# Mutating an antibody Fv against the regulator of nucleoside diphosphate kinase

The target, regulator of nucleoside diphosphate kinase: MPPSILVSSHDLARLEAMLESSALNNHPAAAALADELGRARVVPPDQIPGDVVTMHSRIECEDELHGERHTLTLVYPHEADVQHSRISVLAPVGTALLGLSVGQSIDWRAPGGRDLRLRVTAVHDQPEAAGDFRR

The starting Fv, with each chain numbered sequentially: VH: QVQLQESGPGLVKPSQTLSLTCSFSGFSLSPNSVAVGWIRQPSGKGLEWLAHIYHDDDKNYNPSLKSRLTISKDTSKNQVSLKITSVTAADTAVYFCARIFTLGLMFLSWGQGTLVTVSS VL: DIQMTQSTSSLSASVGDRVTITCRASQSVGGYLNWYQQKPGKAVKLLIYWGSDLLSGVPSRFSGSGSGTDYTLTISSLQQEDFATYFCQQLESEVLTFGQGTKLEIK

Co-folded model of the target and the binder:
Amino acid sequence: MPPSILVSSHDLARLEAMLESSALNNHPAAAALADELGRARVVPPDQIPGDVVTMHSRIECEDELHGERHTLTLVYPHEADVQHSRISVLAPVGTALLGLSVGQSIDWRAPGGRDLRLRVTAVHDQPEAAGDFRR
Amino acid sequence: QVQLQESGPGLVKPSQTLSLTCSFSGFSLSPNSVAVGWIRQPSGKGLEWLAHIYHDDDKNYNPSLKSRLTISKDTSKNQVSLKITSVTAADTAVYFCARIFTLGLMFLSWGQGTLVTVSS
Amino acid sequence: DIQMTQSTSSLSASVGDRVTITCRASQSVGGYLNWYQQKPGKAVKLLIYWGSDLLSGVPSRFSGSGSGTDYTLTISSLQQEDFATYFCQQLESEVLTFGQGTKLEIK
């Protein structure tokens, strides 16, 4: 059962606009993200807690099953750059982490069948925490 | 700045063991989002994944070749090795090693490849 | 195992052409599909990952699309440096498989 997530109203509006594009019609990743957003609790950007994974946040997480640490920044698809750990929200790991809070864990099957238990350990550079509500 | 380089014997006789080494720089096999893997390409043909290895010695092998493959690492030397036993002419190929982003199993950085020929 | 089929092994085109290369999986790969470029004497390069995400430094004339079993790589205006062999790769299953490649040649 997926955990409840928090999404800012700004991120929700941009994500919904993205999901309505014809390029994402019938895209399985788009459908998964739409389902997550349909269950989200929506808050104004100035009220989102600083420990929530939002768009453009830099995230630290730990795979509790393998003792691995992962650092990534959650971005829109056109901004993706996996070599610099900028991961699209449409990537499966990106969809899994959006809206989680520090301390929350999610069970996630990575591409290639490896099972992970990812715990969010830190959120850095969250735009909302710096007063940037329009990024 | 990430670089990988394959080294191998060039020529191997049938039934012998082929040994390959990948030496890399600009990253290490530490407990983060990285693995190292091997891919081969017979002349004029497609790419075939062979195996990859994680920091904690977890390993994945191509099941069609698993009985003949051994992947191993030496983290202190930034090296990953592959052995293929009982080689035949079908094992003649260019062998590549590559850095893998583990959250997406994508081969981000490849070596230039090393040709291995199996011939009497 | 998931078989990846690139039905066209060789394709001739001219600079400036719009080119599409197709890849079909034997079962759905859920968008877990990458595209690679290989030139003689050069390291293989990742171009597109997860169906449509463009790797940084790859020209915007490259795009990926598709879902389920059917995927395409598109080059909107072919350049001289784009003549190469292109491979798709699925990462849905624990057995990683590549297409057999499509060689793009100068007409």

All structures and binding effects described here are computed, not measured.

## 1. Heavy-chain M106R and light-chain L55N

Heavy-chain M106, in CDR-H3, rests against target V82, while light-chain L55, in CDR-L2, grazes target V82 and Q83. With arginine and asparagine in their places, the mutant scores far below the starting design, which remains the reference.

No reliable pose emerges. Pressing a charge against nonpolar V82 is a plausible cost, but either mutation could be responsible.

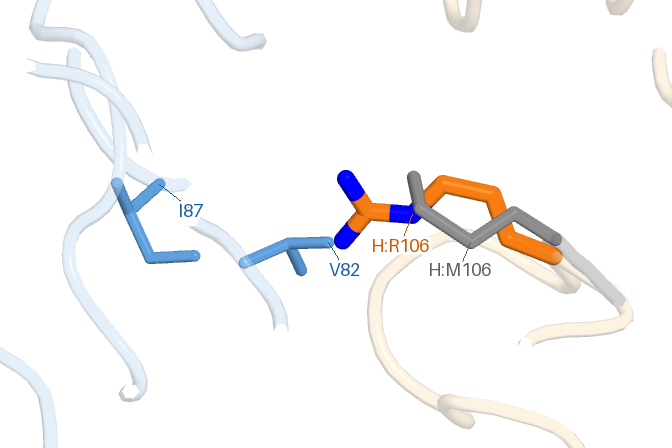
Heavy-chain M106R beside target V82 and I87, with the old side chain gray, the new one orange and target residues blue. Only one of the repeated predictions is pictured each time, with dashes for its possible hydrogen bonds; the text follows the consensus of the predictions, so the two can differ.

## 2. Heavy-chain N32S and T102S

Heavy-chain N32 (CDR-H1) and T102 (CDR-H3) both brush target E68 and H70, with N32 also near R69 and T102 near A110. Shortening both to serine leaves predicted binding about the same, and the reference stands.

The serines keep these faint contacts except the one with A110, which suggests that small polar residues suffice beside this target strand.

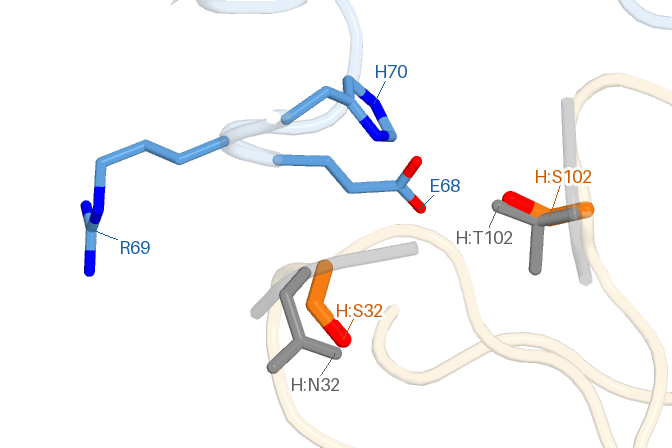
Heavy-chain N32S and T102S with target E68, R69 and H70.

## 3. Light-chain G30H

Light-chain G30, in CDR-L1, lies just within reach of target P28. The histidine mutant scores level with the reference and is not kept.

The added ring also only skims P28, so it probably buries little new surface.

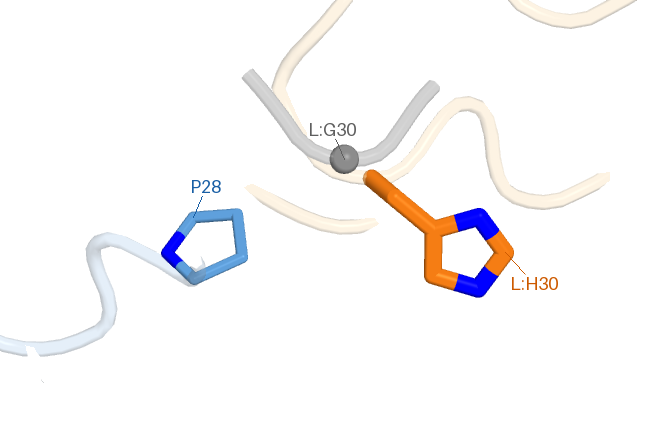
Light-chain G30H near target P28.

## 4. Light-chain E92V

Light-chain E92, in CDR-L3, lightly touches target G112 and G113. Replacing it with valine is computed to be neutral, so glutamate stays.

Valine grazes G112 alone. With no charged partner among these contacts, the acid appears to contribute little.

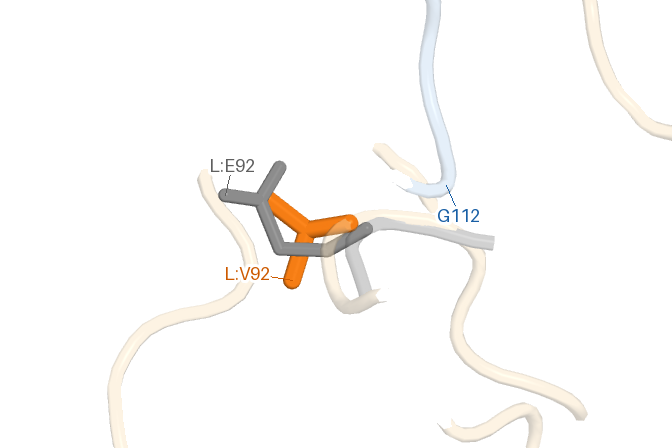
Light-chain E92V near target G112.

## 5. Heavy-chain N60W and light-chain G31P

Neither heavy-chain N60 (CDR-H2) nor light-chain G31 (CDR-L1) contacts the target consistently. The mutant carrying tryptophan and proline outperforms the reference in silico and replaces it.

Tryptophan lies against target G113 and R114, and proline meets target P92, while heavy-chain L105 leaves target G112. Both new rings add packing surface, and proline may also stiffen its loop, but this pair cannot show which mutation matters.

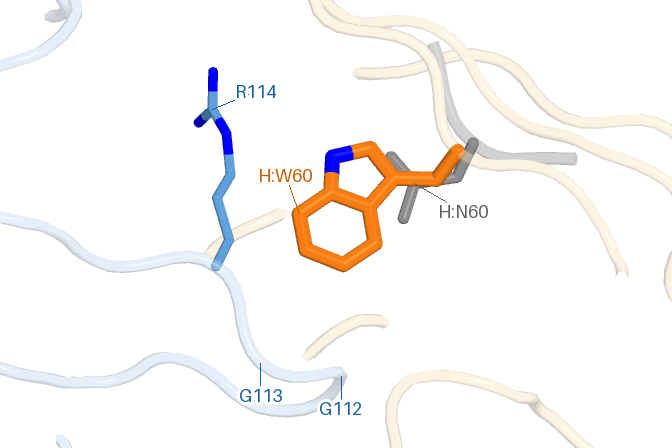
Heavy-chain N60W with target G112, G113 and R114.

## 6. Light-chain L55H

In the current reference, light-chain L55 sits against target Q83. Histidine makes no appreciable difference to predicted binding, and leucine is retained.

Histidine preserves the packing and adds a hydrogen bond to Q83. Such a bond replaces bonds to water, which may explain the lack of a net gain.

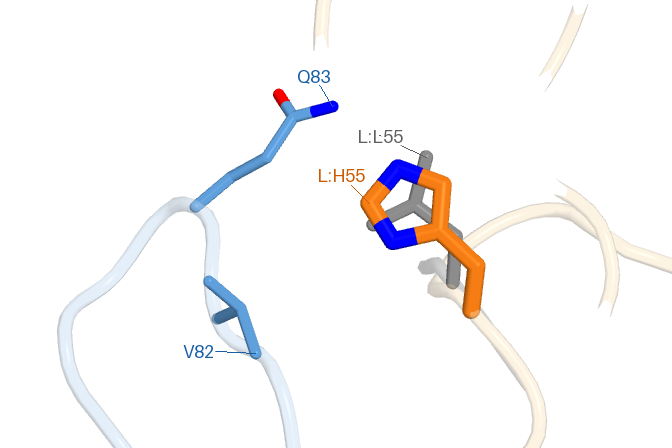
Light-chain L55H beside target V82 and Q83.

## 7. Heavy-chain W60Y and light-chain E94S

Heavy-chain W60 covers target G113 and R114, and light-chain E94, in CDR-L3, skims target G112 and G113. Changing them to tyrosine and serine is predicted to impair binding, so neither is adopted.

Tyrosine still meets R114 and serine brushes G112, but both lose G113. Thinner coverage of this loop may be the cost, though it cannot be assigned to one mutation.

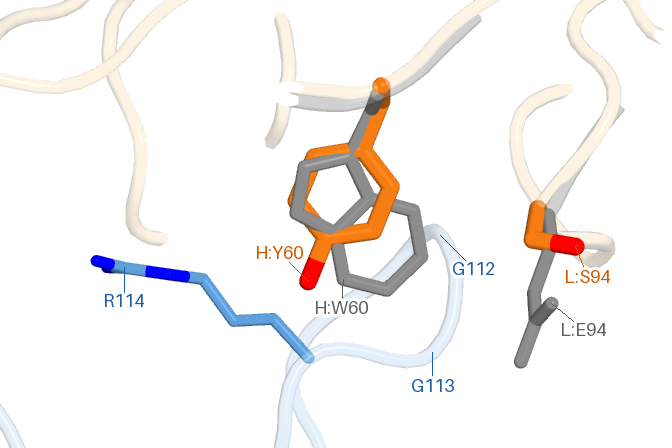
Heavy-chain W60Y and light-chain E94S with target G112, G113 and R114.

## 8. Heavy-chain W60D and L103Y

Aspartate replaces heavy-chain W60, beside target G113 and R114, and tyrosine replaces heavy-chain L103, a CDR-H3 residue touching target H70 and V93. The pair is predicted to destabilize the complex greatly and is dropped.

Aspartate forms a salt bridge with R114, while tyrosine hydrogen-bonds to H70 and reaches target W108 and L118. However, heavy-chain P31 loses its backbone hydrogen bond with target R69, and light-chain W50 leaves target I87. The new interactions may come at the expense of the surrounding fit.

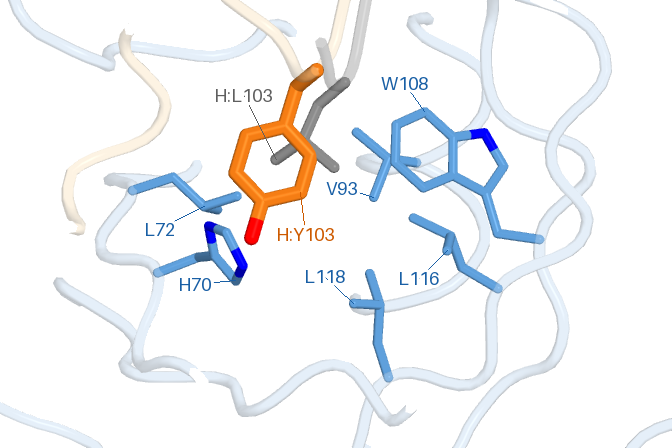
Heavy-chain L103Y among target residues including H70, V93, W108 and L118.

## 9. Heavy-chain L103Y

Here heavy-chain L103, against target H70 and V93, is the only residue changed. The tyrosine mutant scores far below the reference, so leucine stays.

Tyrosine now contacts target H70, L72 and I87. Heavy-chain S33 and H55 lose their hydrogen bonds to target H70 and H66, respectively, and heavy-chain F101 leaves I87. L103Y alone is thus enough for a large loss. In both mutants containing it, the larger, polar-tipped ring seems to disturb the heavy chain's seating along the target strand.

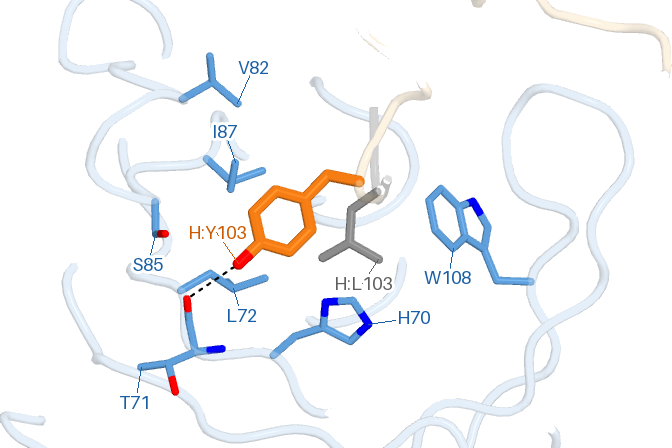
Heavy-chain L103Y among target residues including H70, L72 and I87.

## 10. Heavy-chain D56N

Heavy-chain D56, in CDR-H2, forms a salt bridge with target R114 but also sits near negatively charged target E68. Asparagine performs about equally in silico and is not carried forward.

It hydrogen-bonds to the backbone of target H66, a bond that heavy-chain H55 gives up. Removing the charge removes an attraction and a repulsion together, and these may roughly cancel.

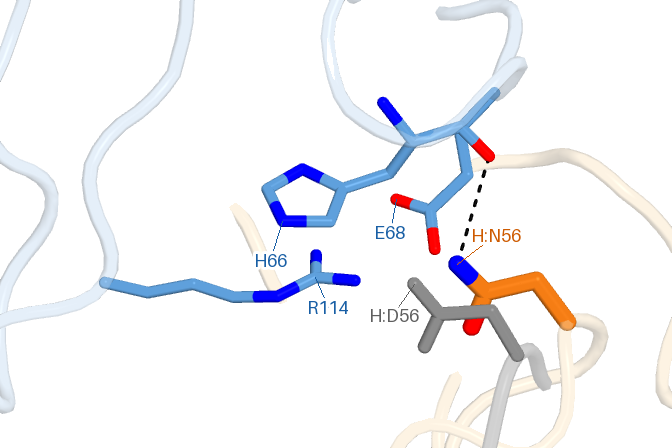
Heavy-chain D56N with target H66, E68 and R114.

## 11. Light-chain Y32A and D53Y

Light-chain Y32 (CDR-L1) lies against target P92 and P111, while light-chain D53 (CDR-L2) just reaches target A80 and S88. Substituting alanine and tyrosine is computed to be neutral overall, and the reference holds.

Alanine makes no lasting contact, whereas the new tyrosine packs against target P77, A80 and S88 and hydrogen-bonds to S88. A gain may offset a loss, or both effects may be small.

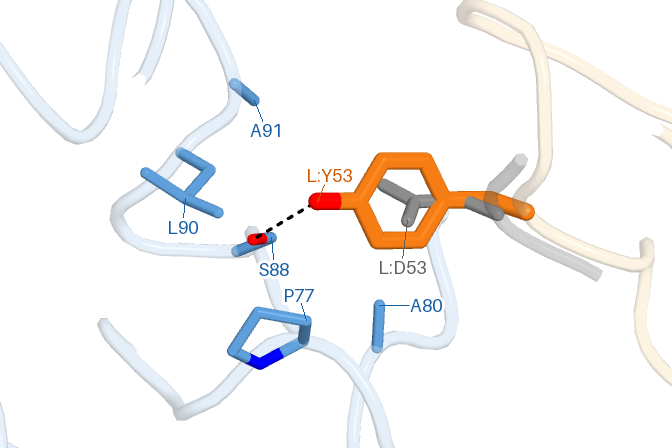
Light-chain D53Y with target residues including P77, A80 and S88.

## 12. Heavy-chain P31E

Heavy-chain P31, in CDR-H1, shares a backbone hydrogen bond with target R69. The glutamate mutant scores about the same as the reference and is set aside.

Glutamate has no consistent target partner, but neighboring heavy-chain N32 now packs against R69 and bonds to its backbone. The loop apparently has another way to hold this strand.

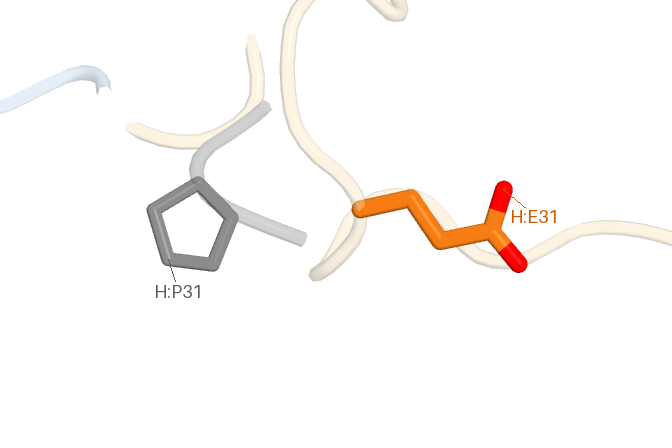
Heavy-chain P31E, with the old binder overlaid on the new pose and no target residue close enough to draw.

## 13. Light-chain G51L

Light-chain G51, in CDR-L2, has no persistent contact with the target. Leucine here is predicted to improve binding, and this mutant becomes the reference.

Leucine settles against target H27 and P28. Nearby, light-chain S52 gains a hydrogen bond to H27, light-chain W50 meets target P92, and light-chain P31 shifts from P92 to target A29. The likely benefit is nonpolar packing against the rings of a little-used target loop, helped by these adjustments.

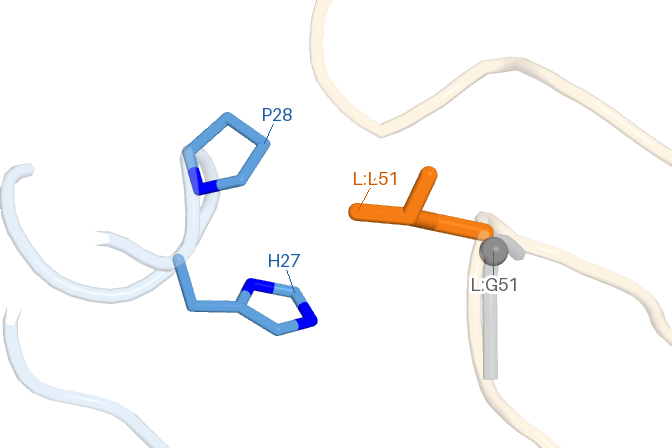
Light-chain G51L beside target H27 and P28.

## 14. Heavy-chain F101V and light-chain Y49W

Heavy-chain F101, in CDR-H3, covers target V82 and I87. Light-chain Y49, a framework residue, touches V82 and hydrogen-bonds to its backbone. With valine and tryptophan substituted, the mutant underperforms in silico and is discarded.

Valine scarcely reaches V82. Tryptophan contacts V82 and I87 but lacks tyrosine's hydrogen bond, and heavy-chain S33 loses its bond to target H70. Moving aromatic bulk between chains seems not to reproduce the original fit, though the two effects are not separated.

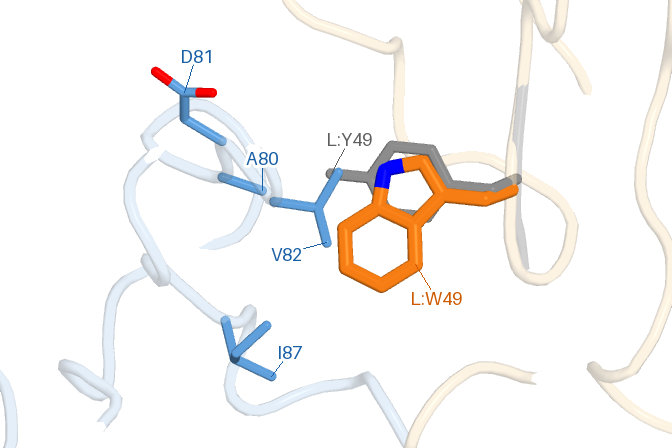
Light-chain Y49W with target A80, D81, V82 and I87.

## 15. Light-chain L91T

Light-chain L91, in CDR-L3, leans on target P111 and shares a backbone hydrogen bond with target G112. Threonine is computed to be favorable and joins the reference.

The backbone bond survives, but the P111 packing goes. Heavy-chain L103 trades target W108 for V93, light-chain W50 also gains V93, light-chain P31 regains target P92, and heavy-chain M106 leaves target V82. Threonine's own contacts do not explain the gain; perhaps its smaller size lets other loops settle onto the helix bearing P92 and V93.

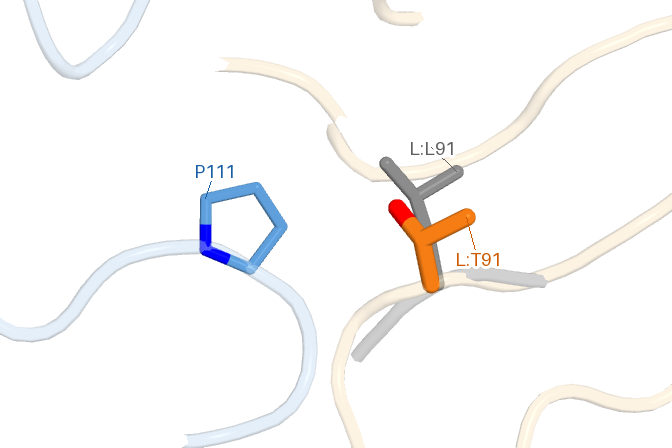
Light-chain L91T beside target P111.

## 16. Heavy-chain W60T

Heavy-chain W60 now rests on target R114 alone. Exchanging it for threonine leaves predicted binding essentially unchanged, and tryptophan is kept.

Threonine makes no regular contact, so the large ring appears dispensable in this background. That hints at roles for light-chain G31P in mutant 5 and light-chain E94S in mutant 7, although neither is tested alone.

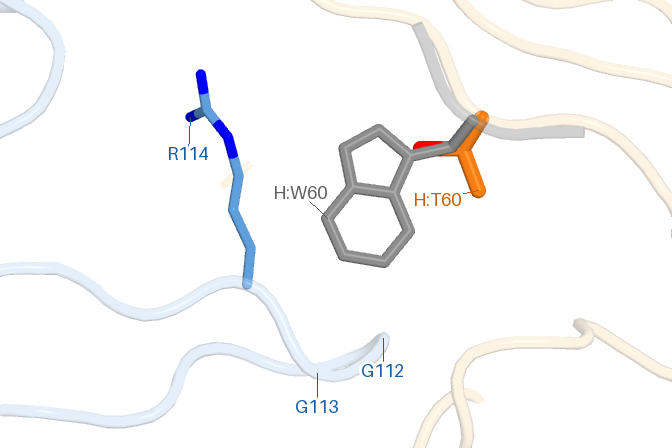
Heavy-chain W60T with target G112, G113 and R114.

## 17. Light-chain W50M

Light-chain W50, in CDR-L2, spans target I87, A91, P92 and V93. The methionine mutant scores on a par with the reference, which stays in place.

Methionine retains only A91, and light-chain S52 loses its bond to target H27. Other changes may compensate: heavy-chain L103 and M106 regain target W108 and V82, respectively, and light-chain E92 forms a backbone bond with target G112.

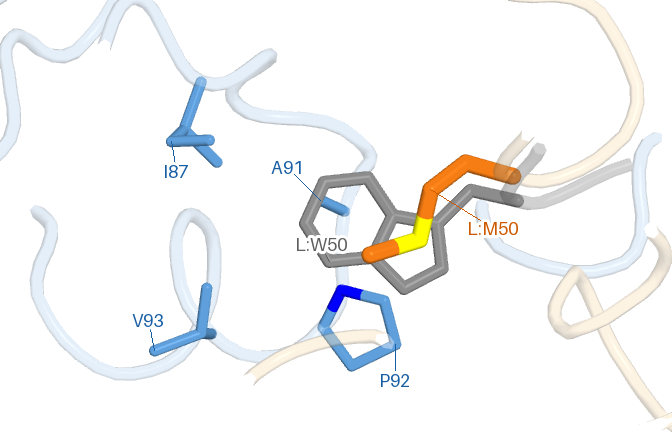
Light-chain W50M with target I87, A91, P92 and V93.

## The resulting design and what the predictions favor

The best design is mutant 15, which carries heavy-chain N60W and light-chain G31P, G51L and L91T. It scores far above the start, and its interface is confidently predicted.

Its sequence: VH: QVQLQESGPGLVKPSQTLSLTCSFSGFSLSPNSVAVGWIRQPSGKGLEWLAHIYHDDDKWYNPSLKSRLTISKDTSKNQVSLKITSVTAADTAVYFCARIFTLGLMFLSWGQGTLVTVSS VL: DIQMTQSTSSLSASVGDRVTITCRASQSVGPYLNWYQQKPGKAVKLLIYWLSDLLSGVPSRFSGSGSGTDYTLTISSLQQEDFATYFCQQTESEVLTFGQGTKLEIK

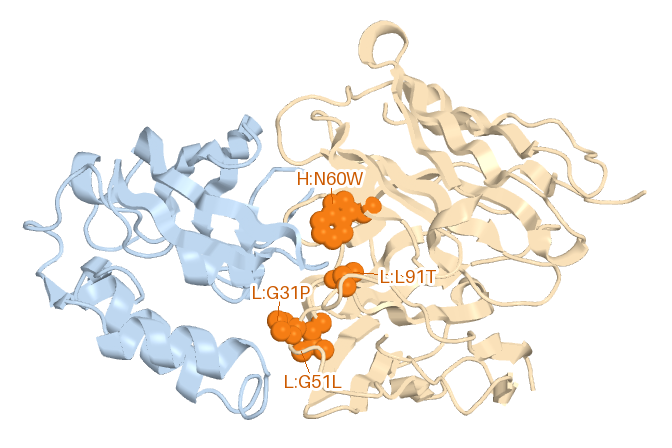
The whole final complex, with the target pale blue, the binder pale orange and side chains that differ from the start as orange spheres.

The predictions favor a closely fitted, mostly nonpolar center: leucine at heavy-chain 103 against target H70 and V93, and, judged as a pair, heavy-chain F101 and light-chain Y49 around target V82. They also favor leucine at light-chain 51 to cover target H27 and P28, and compact threonine at light-chain 91, whose backbone bonds to target G112. Proline at light-chain 31 probably helps, and either tryptophan or methionine serves at light-chain 50.

Around this center, heavy-chain S33 hydrogen-bonds to target H70, and heavy-chain D56 and D58 pair with target R114. This polar region tolerates some change, including loss of the charge at heavy-chain 56 or the ring at heavy-chain 60.

The computed results argue most clearly against tyrosine at heavy-chain 103. They also disfavor making heavy-chain 106 and light-chain 55 charged and polar together, redistributing the aromatic rings around target V82, and combining heavy-chain W60Y with light-chain E94S. Overall, they favor extending nonpolar packing at the edge while preserving the central fit, and an added hydrogen bond or salt bridge is no assurance of better predicted binding.